Side-chain changes in an antibody Fv against a phosphonate transporter

The target was a phosphonate transporter from Spirochaetota, or possibly one domain of it.

Target sequence: MNFSDLDLFEKLIIASDDDLDAVNFGIIGINNQNNVVIYNKAEEEYSSYHRNSVVGKNLFLDIAPCMNNYMVALKFEERDSFDETIPYVLSFKVKPAPVQLRLIKKDGNGFVLIKKG

Starting Fv: VH: QVQLVQSGAEVKKPGASVKVSCKASGYTFLIYGISWVRQAPGQGIEWMGWITPRFLNTNYAQKVQGRVTMTTDRSTSTAYMDLRSLRSDDTAVYYCARFQPYELFGLNYDKGMDVWGQGTTVTVSS VL: DVVMTQSPLSLPVTLGQPASISCRSSQSLLHSDGNTYLNWFQQRPGQSPRRLIYKASNRDSGVPDRFSGSGSGTDFTLKISRVEAEDVGFYYCMQSVQSRFTFGGGTKVEIK

Predicted starting complex, target first:
């Protein structure tokens, strides 16, 4: 599966944990309360957080406060459905990193997908 | 074959809790939700809520909100319904049924309860 | 929540004759995706419910063709073209257009 696939949401829903860990972009899945339920290997490597320390916590309040803004968190709060890719700069560590974020929400199911460059 | 098998009958006293299990087989557990209903003796069917295993989203009927918790264990393909603070009017047969919560390629998106468990009788008496 | 009203509550029928059950919803069951999420279930005495009809008019697998569903918006009908002895039991409509599902009160079908 590729970051730009038009049917990416459907592919992510049916993917096994091994399939999610095999892709080269970060995958964060969140429930309807914005708590993390999916955190793939690519995202662990990028963020240096292990999934066991992230799953069950609020993405925007506890894990990635740099996304707690109008570009990311507010979309998930105010809108019921979207699939949008935006340029972004992540600041998990000392150095900022430019990425593309693909933000998907459908029927209370959310993804924040992270591609470097 | 697609099958839902529920745990056995329970007898409880008022104020106790009950946890009913629903073990799924013959399909991909992660891509279907589990809905729970109950039927009191001589009464119609009352919807209690659903859970989706992929995202652990839940939705509960207003009448049982605050007393019910629905969970899953994906390693055993099992859904659970935990009903607390039992009352005599919770005496019913409890059913699980799967439903399709996602529009997916190759599946009919019908949002209905197509496969049902055999039912679990819960009796609440003092 | 969407209120589902069935009529009649009791339906005595003669073997080989048609039967008709009505279901009315308090609001339209037409989803923004163009589908109508109205389901019909049969519950034979002592058994779990069984789905008969989904999306108002689609017969589920293994359901005899004497069962048919029709209707749109807020008014729906389940028909049995020729009632057989095995059709005795309760019939329920259910909406799944909203996130909270709701059932009709049921209709008892019995042979007179």
């Amino acid at each position: 599966m590729n970051f730009s696939d038009l049917d990416l949401f459907e592919k992510l829903i049916i993917a096994s944990d091994d399939d999610l860990d095999a892709v080269n972009f970060g995958i964060i899945g969140i429930n309807n309360q914005n708590n993390v339920v999916i955190y793939n290997k690519a995202e662990e490597e990028y963020s240096s957080y292990h999934r066991n320390s992230v799953v069950g916590k609020n993405l925007f309040l506890d894990i990635a406060p740099c996304m707690n803004n109008y570009m990311v968190a507010l979309k998930f709060e105010e809108r019921d459905s979207f699939d949008e890719t935006i340029p972004y700069v992540l600041s998990f560590k000392v150095k900022p990193a430019p990425v593309q974020l693909r933000l998907i929400k459908k029927d209370g199911n959310g993804f924040v997908l992270i591609k470097k460059g | 074959q697609v099958q839902l098998v529920q745990s056995g009958a329970e007898v409880k006293k008022p104020g106790a809790s009950v946890k009913v299990s629903c073990k799924a087989s013959g399909y991909t557990f992660l891509i279907y939700g589990i809905s729970w209903v109950r039927q009191a003796p001589g009464q119609g069917i009352e919807w209690m809520g659903w859970i989706t295993p992929r995202f652990l989203n839940t939705n509960y009927a207003q009448k049982v909100q605050g007393r019910v918790t629905m969970t899953t264990d994906r390693s055993t393909s099992t859904a659970y319904m935990d009903l607390r603070s039992l009352r005599s009017d919770d005496t019913a047969v409890y059913y699980c049924a799967r439903f399709q919560p996602y529009e997916l390629f190759g599946l009919n998106y019908d949002k209905g309860m197509d496969v049902w468990g055999q039912g679990t009788t819960v009796t609440v008496s003092s | 929540d969407v209120v589902m009203t069935q009529s009649p509550l009791s339906l005595p029928v003669t073997l080989g004759q048609p039967a008709s059950i009505s279901c009315r919803s308090s609001q339209s069951l037409l989803h923004s995706d163009g589908n109508t999420y109205l389901n019909w279930f049969q519950q034979r005495p002592g058994q779990s419910p069984r789905r008969l009809i989904y999306k108002a008019s689609n017969r589920d697998s293994g359901v005899p063709d004497r069962f048919s569903g029709s209707g749109s918006g807020t008014d729906f009908t389940l028909k049995i073209s020729r009632v057989e002895a095995e059709d005795v039991g309760f019939y329920y409509c259910m909406q799944s257009v909203q996130s909270r599902f709701t059932f009709g009160g049921g209709t008892k079908v019995e042979i007179k």

The site combined a helical stretch, bearing I13 and I14 between the acidic E10 and D17, with strands and loops that included N32, V37, N109 and F111. Target residues appear without a prefix, while H: and L: mark the antibody's heavy and light chains, each numbered sequentially. All structures and binding outcomes were computed predictions, and none was measured. Each design was made from, and compared with, the best one so far, called the template.

1. The first design combined H:F55Y in CDR-H2 with H:F105Y in CDR-H3. H:F55 had rested against I13, I30, V37, N109, G110 and F111, and H:F105 against D7. The design scored far below the template. No reliable pose emerged. A hydroxyl may have been unwelcome in the largely nonpolar surroundings of H:55, but neither change was tested alone.

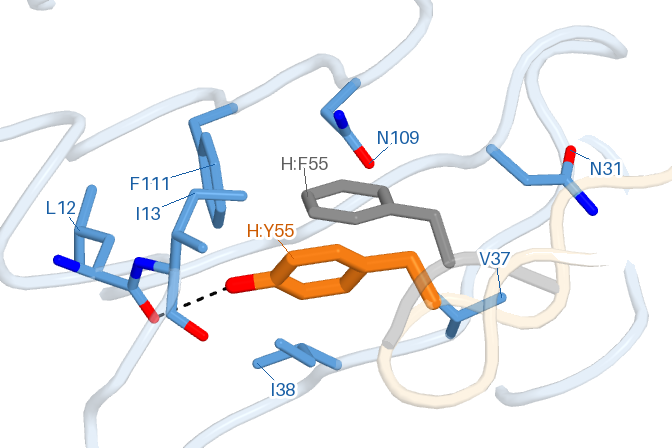
H:F55Y, with the old side chain in gray, the new one in orange and target residues including I13, V37 and F111 in blue. In every panel, a dashed line is a polar contact in that particular model; only those that persist from model to model count as bonds in the text.

2. H:E103R reversed the charge of a CDR-H3 residue that had only grazed E10 and K106. The change was predicted to be neutral and was not kept. The arginine formed a salt bridge with D107, whose benefit may have been offset by the cost of desolvating the charges.

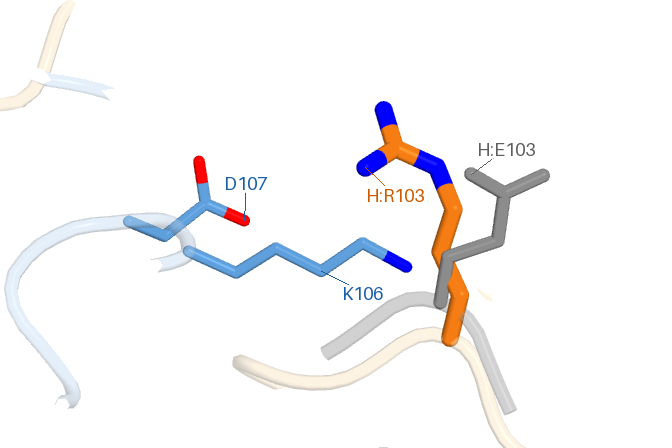
H:E103R beside target residues K106 and D107.

3. H:N57Q lengthened a CDR-H2 amide that had lain against N32 and hydrogen-bonded to N109 and the backbone of N32 and G108. Predicted binding was far weaker. The complex could not be modelled with confidence; the extra methylene probably carried the amide out of register with its partners.

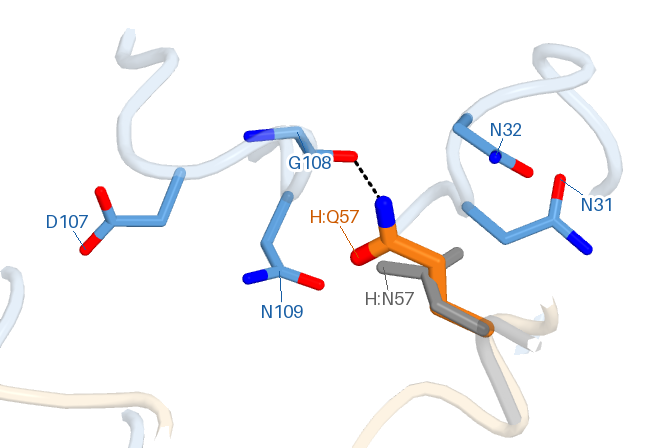
H:N57Q with target residues N31, N32, G108 and N109.

4. H:E103F put an aromatic ring in place of the glutamate that skirted E10 and K106. This design scored far below the template. Its pose was uncertain. Since arginine had been tolerated, the position may suit a flexible, hydrated side chain of either charge better than a nonpolar ring.

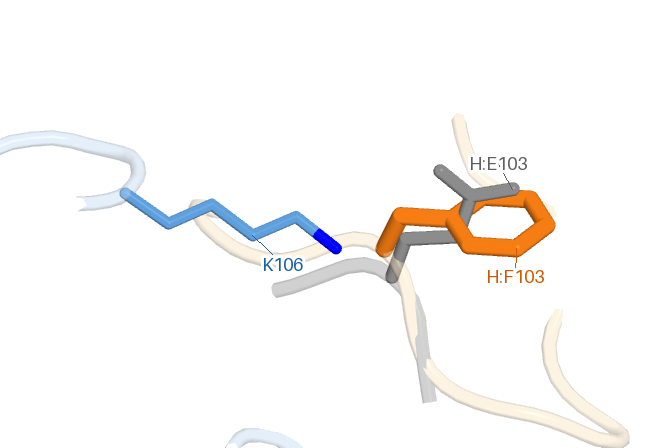
H:E103F near target residue K106.

5. H:R54I was paired with H:F105Y. The CDR-H2 arginine had leaned on I13 and hydrogen-bonded to the backbone of I13 and A15, while H:F105 had touched D7. The pair was predicted to be strongly deleterious, and no dependable pose was found. An isoleucine side chain cannot donate those bonds, although H:F105Y, shared with design 1, could also have been responsible.

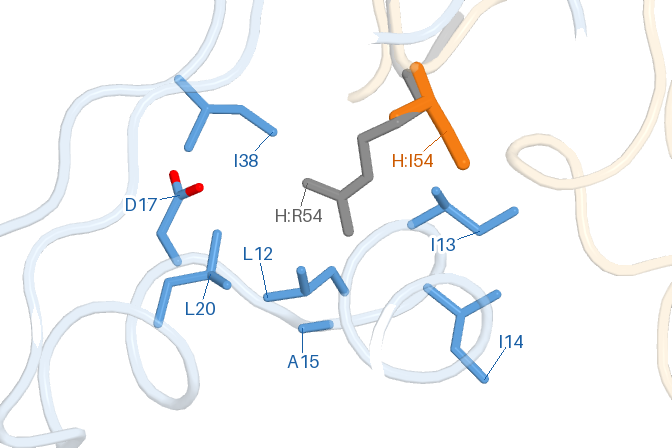
H:R54I with target residues including I13, A15 and D17.

6. H:F55L and H:L104I were made together. The phenylalanine had reached from I13 to the strands around V37 and F111, and the CDR-H3 leucine had met E10, I13 and I14. The design scored above the template and replaced it. H:L55 settled against G29, V37, I38, N109 and F111, while H:I104 retained I13. The smaller leucine may have fitted the strand surface better, but the gain belonged to the pair.

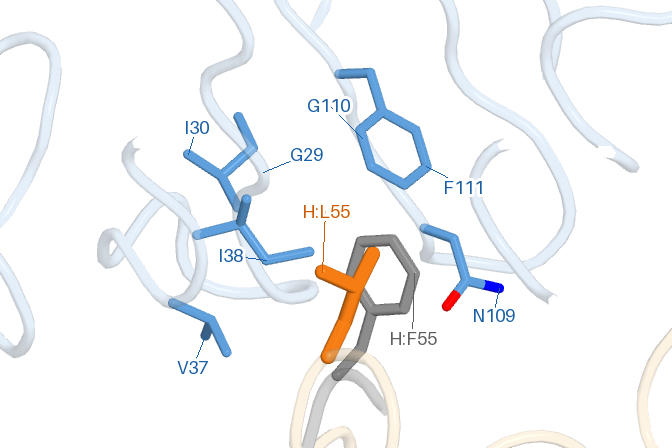
H:F55L among target residues G29, V37, I38, N109 and F111.

7. H:Y102R and H:I104H altered two CDR-H3 residues that had both lain on I13, the tyrosine also touching N109. Predicted binding became much weaker. The arginine merely brushed D107, and the histidine E10, suggesting that the loop had given up its nonpolar cover of I13 for little in return.

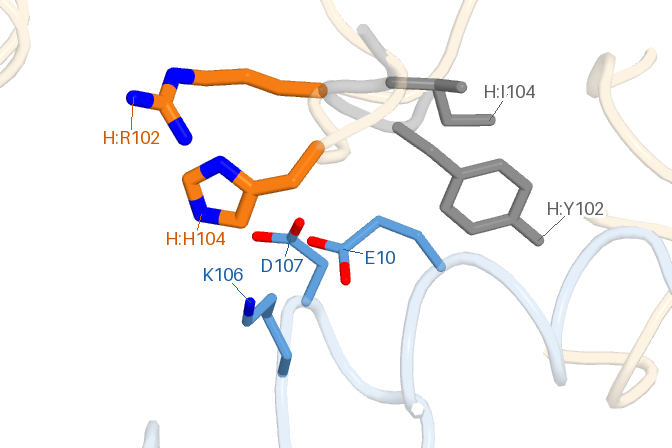
H:Y102R and H:I104H near target residues E10, K106 and D107, with the old binder laid onto the new pose.

8. H:I104P replaced only the isoleucine that rested on I13. The result scored far below the template. Proline made no lasting contact with the target, so the likely cost was lost packing, perhaps compounded by its constraint on the loop backbone.

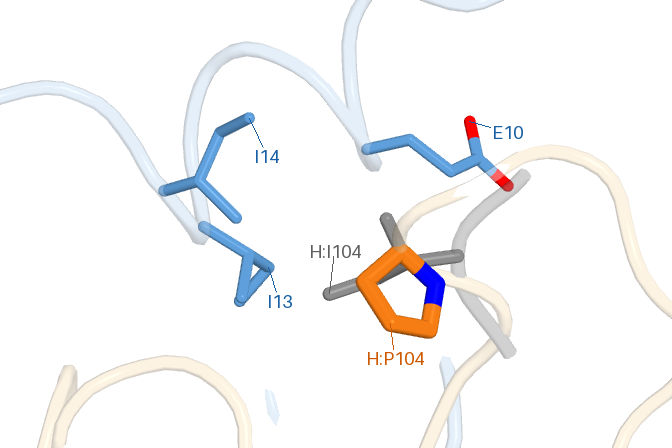
H:I104P with target residues E10, I13 and I14.

9. H:R54K exchanged one cation for another where arginine had packed against I13 and bonded to the backbone of I13 and A15. The change was predicted to be beneficial and entered the template. Lysine preserved these contacts and added a hydrogen bond to the L12 backbone. Its compact ammonium group probably fitted among the carbonyls at the end of the helix better than a flat guanidinium did.

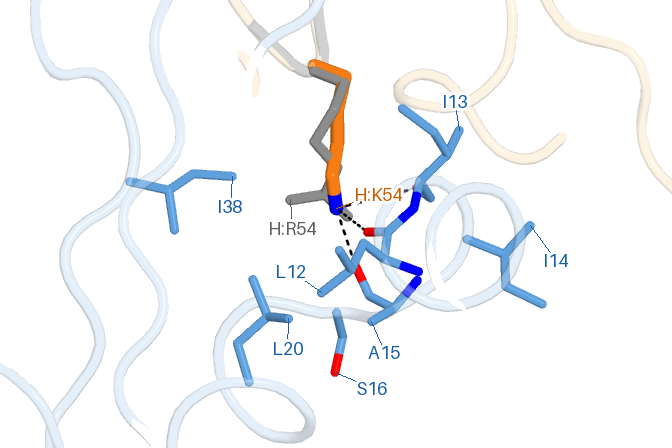
H:R54K beside target residues L12, I13, I14 and A15.

10. H:L30F in CDR-H1 accompanied H:F105K. The leucine had lacked a stable contact, and H:F105 by now hydrogen-bonded to E10 through its own backbone. Predicted binding was stronger, and both changes were carried forward. H:F30 lay against I14 and A15, while H:K105 kept the backbone bond. The new packing, a positive charge near an acidic surface, or both could explain the gain.

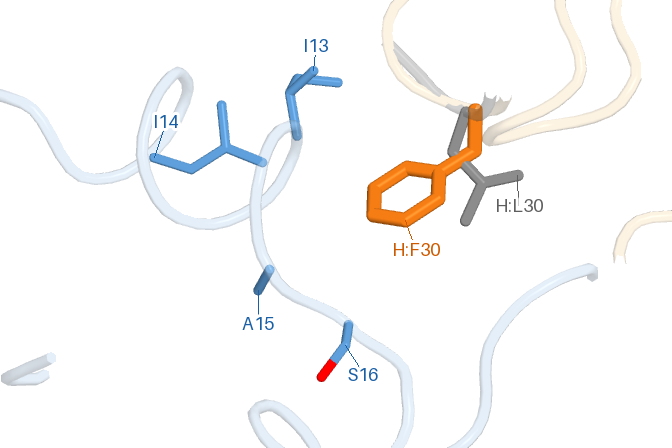
H:L30F with target residues I13, I14, A15 and S16.

11. H:Y102W and H:I104T changed a tyrosine that had touched I13 and an isoleucine that now touched E10 and I14. Together they were predicted to be highly deleterious. Tryptophan reached I13 and N109, but threonine scarcely met I14, and the bond from H:K105 to E10 disappeared. A smaller, more polar residue at H:104 may have loosened the loop, though the bulkier ring could also have displaced it.

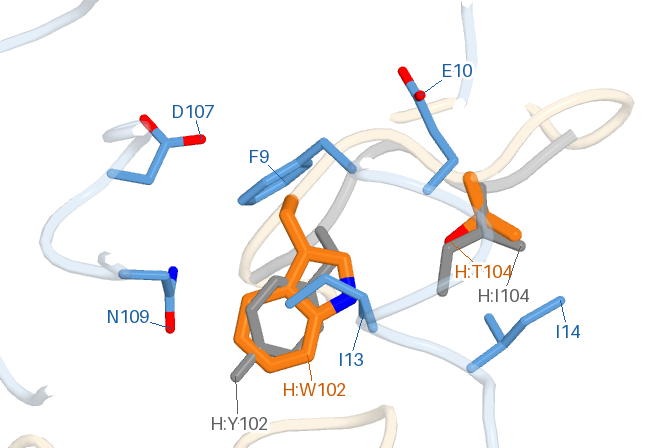
H:Y102W and H:I104T with target residues including E10, I13, I14 and N109.

12. H:L55I was combined with H:Y102F. The leucine had contacted G29, V37, I38, N109 and F111, and the tyrosine I13. The design scored far below the template. H:I55 kept N109 and F111 but traded the rest for N31, H:F102 met I13 and D107, and H:N57 lost its bond to N109. Branching nearer the backbone may have shifted CDR-H2, although a role for the missing hydroxyl was not excluded.

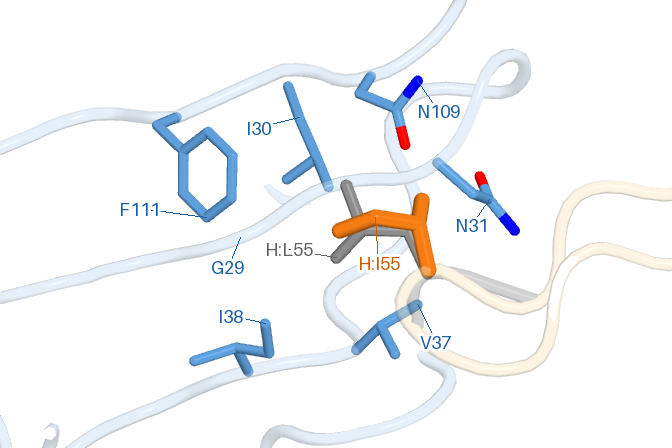
H:L55I among target residues N31, V37, I38, N109 and F111.

13. H:K111R in CDR-H3 and L:Y37F in CDR-L1 affected residues with no persistent hold on the target. Predicted binding was essentially unchanged, and the template stood. Neither replacement engaged the target, which probably explains the indifference.

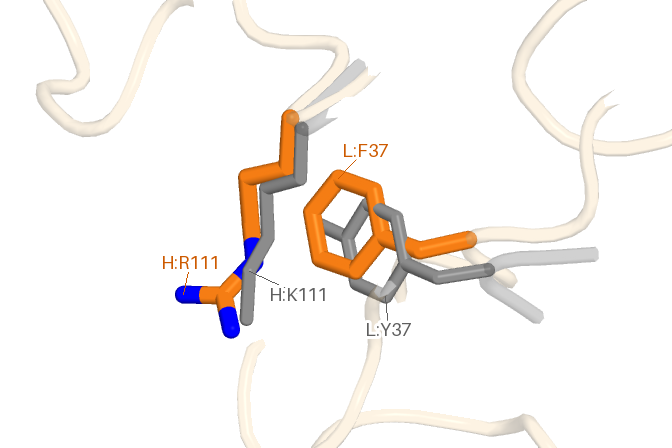
H:K111R and L:Y37F, with no target residue close enough to be drawn.

14. H:T28N introduced an amide at a CDR-H1 position that had made no regular contact. It scored about level with the template and was not retained. The asparagine hydrogen-bonded to the I14 backbone and H:I31 gained contact with I13, but H:F30 left I14 and A15. Gains and losses apparently cancelled.

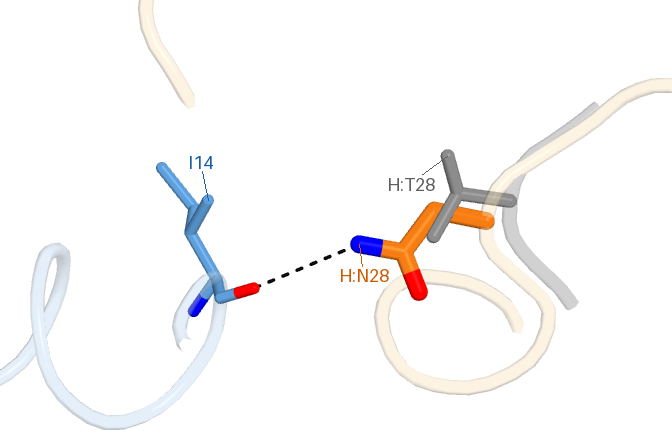
H:T28N beside target residue I14.

15. H:I31V shortened a CDR-H1 side chain lying on I14, and H:P101A removed a CDR-H3 proline that had no consistent target partner. The combination was predicted to be neutral and was set aside. Valine still reached I14 and alanine remained unengaged, so the interface seemed little disturbed.

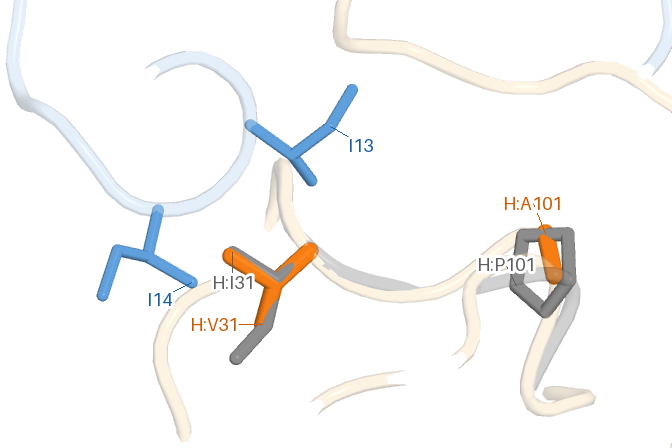
H:I31V and H:P101A with target residues I13 and I14.

16. H:I31V was then made alone, again at the contact with I14. Predicted binding hardly moved, and isoleucine stayed in the template. The contact survived, suggesting that the extra carbon was dispensable and that design 15 had not concealed two opposing effects.

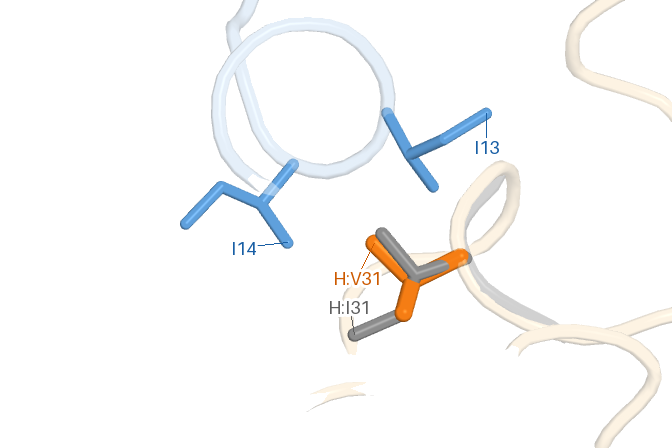
H:I31V near target residues I13 and I14.

17. L:D33N removed the charge from a CDR-L1 residue without a sustained target contact. The design scored on a par with the template and was not adopted. Asparagine likewise found no partner, consistent with a position outside the interface.

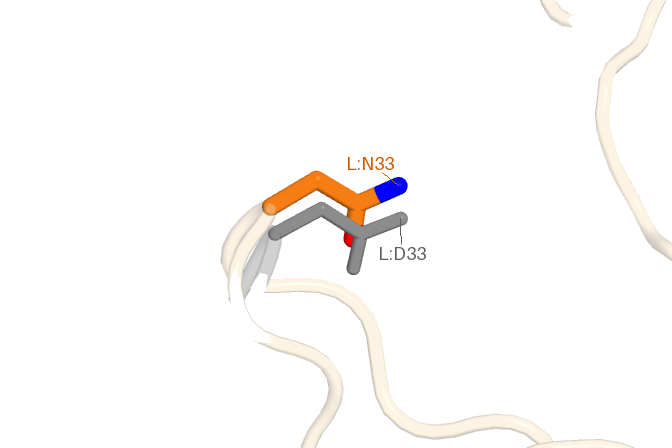
L:D33N, with no target residue near enough to be shown.

The best design overall was design 10, which carried H:L30F, H:R54K, H:F55L, H:L104I and H:F105K. It scored far above the starting Fv, and its interface was modelled with confidence.

Final Fv: VH: QVQLVQSGAEVKKPGASVKVSCKASGYTFFIYGISWVRQAPGQGIEWMGWITPKLLNTNYAQKVQGRVTMTTDRSTSTAYMDLRSLRSDDTAVYYCARFQPYEIKGLNYDKGMDVWGQGTTVTVSS VL: DVVMTQSPLSLPVTLGQPASISCRSSQSLLHSDGNTYLNWFQQRPGQSPRRLIYKASNRDSGVPDRFSGSGSGTDFTLKISRVEAEDVGFYYCMQSVQSRFTFGGGTKVEIK

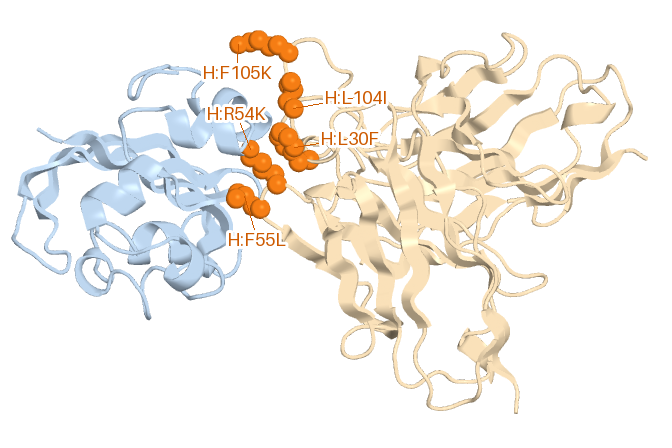
The whole final complex, with the target in pale blue, the binder in pale orange and the side chains that differ from the start as orange spheres.

The predictions favored a heavy-chain interface that surrounded I13 and I14 with nonpolar groups and hydrogen-bonded to the target's backbone. In CDR-H2, they preferred lysine at H:54 for the carbonyls of L12, I13 and A15, leucine at H:55 for the strand surface, and the short amide of H:N57 for N32, G108 and N109. Along the helix, the favored arrangement had aromatic residues at H:30 and H:102, isoleucine or valine at H:31, and an aliphatic side chain such as isoleucine at H:104. H:L56 on V37, the salt bridge from framework H:R74 to D17 and the backbone bond from H:K105 to E10 completed the modelled interface. The preferences at H:30, H:55, H:102 and H:105 rested on paired changes and were less certain.

The clearest things to avoid, by these predictions, were a longer amide at H:57, phenylalanine at H:103 and proline at H:104. Designs with isoleucine at H:54, tyrosine or isoleucine at H:55, tyrosine at H:105, a replacement for H:Y102 or a polar residue at H:104 also fared poorly, though always alongside a second change. Changes away from the interface offered no predicted gain.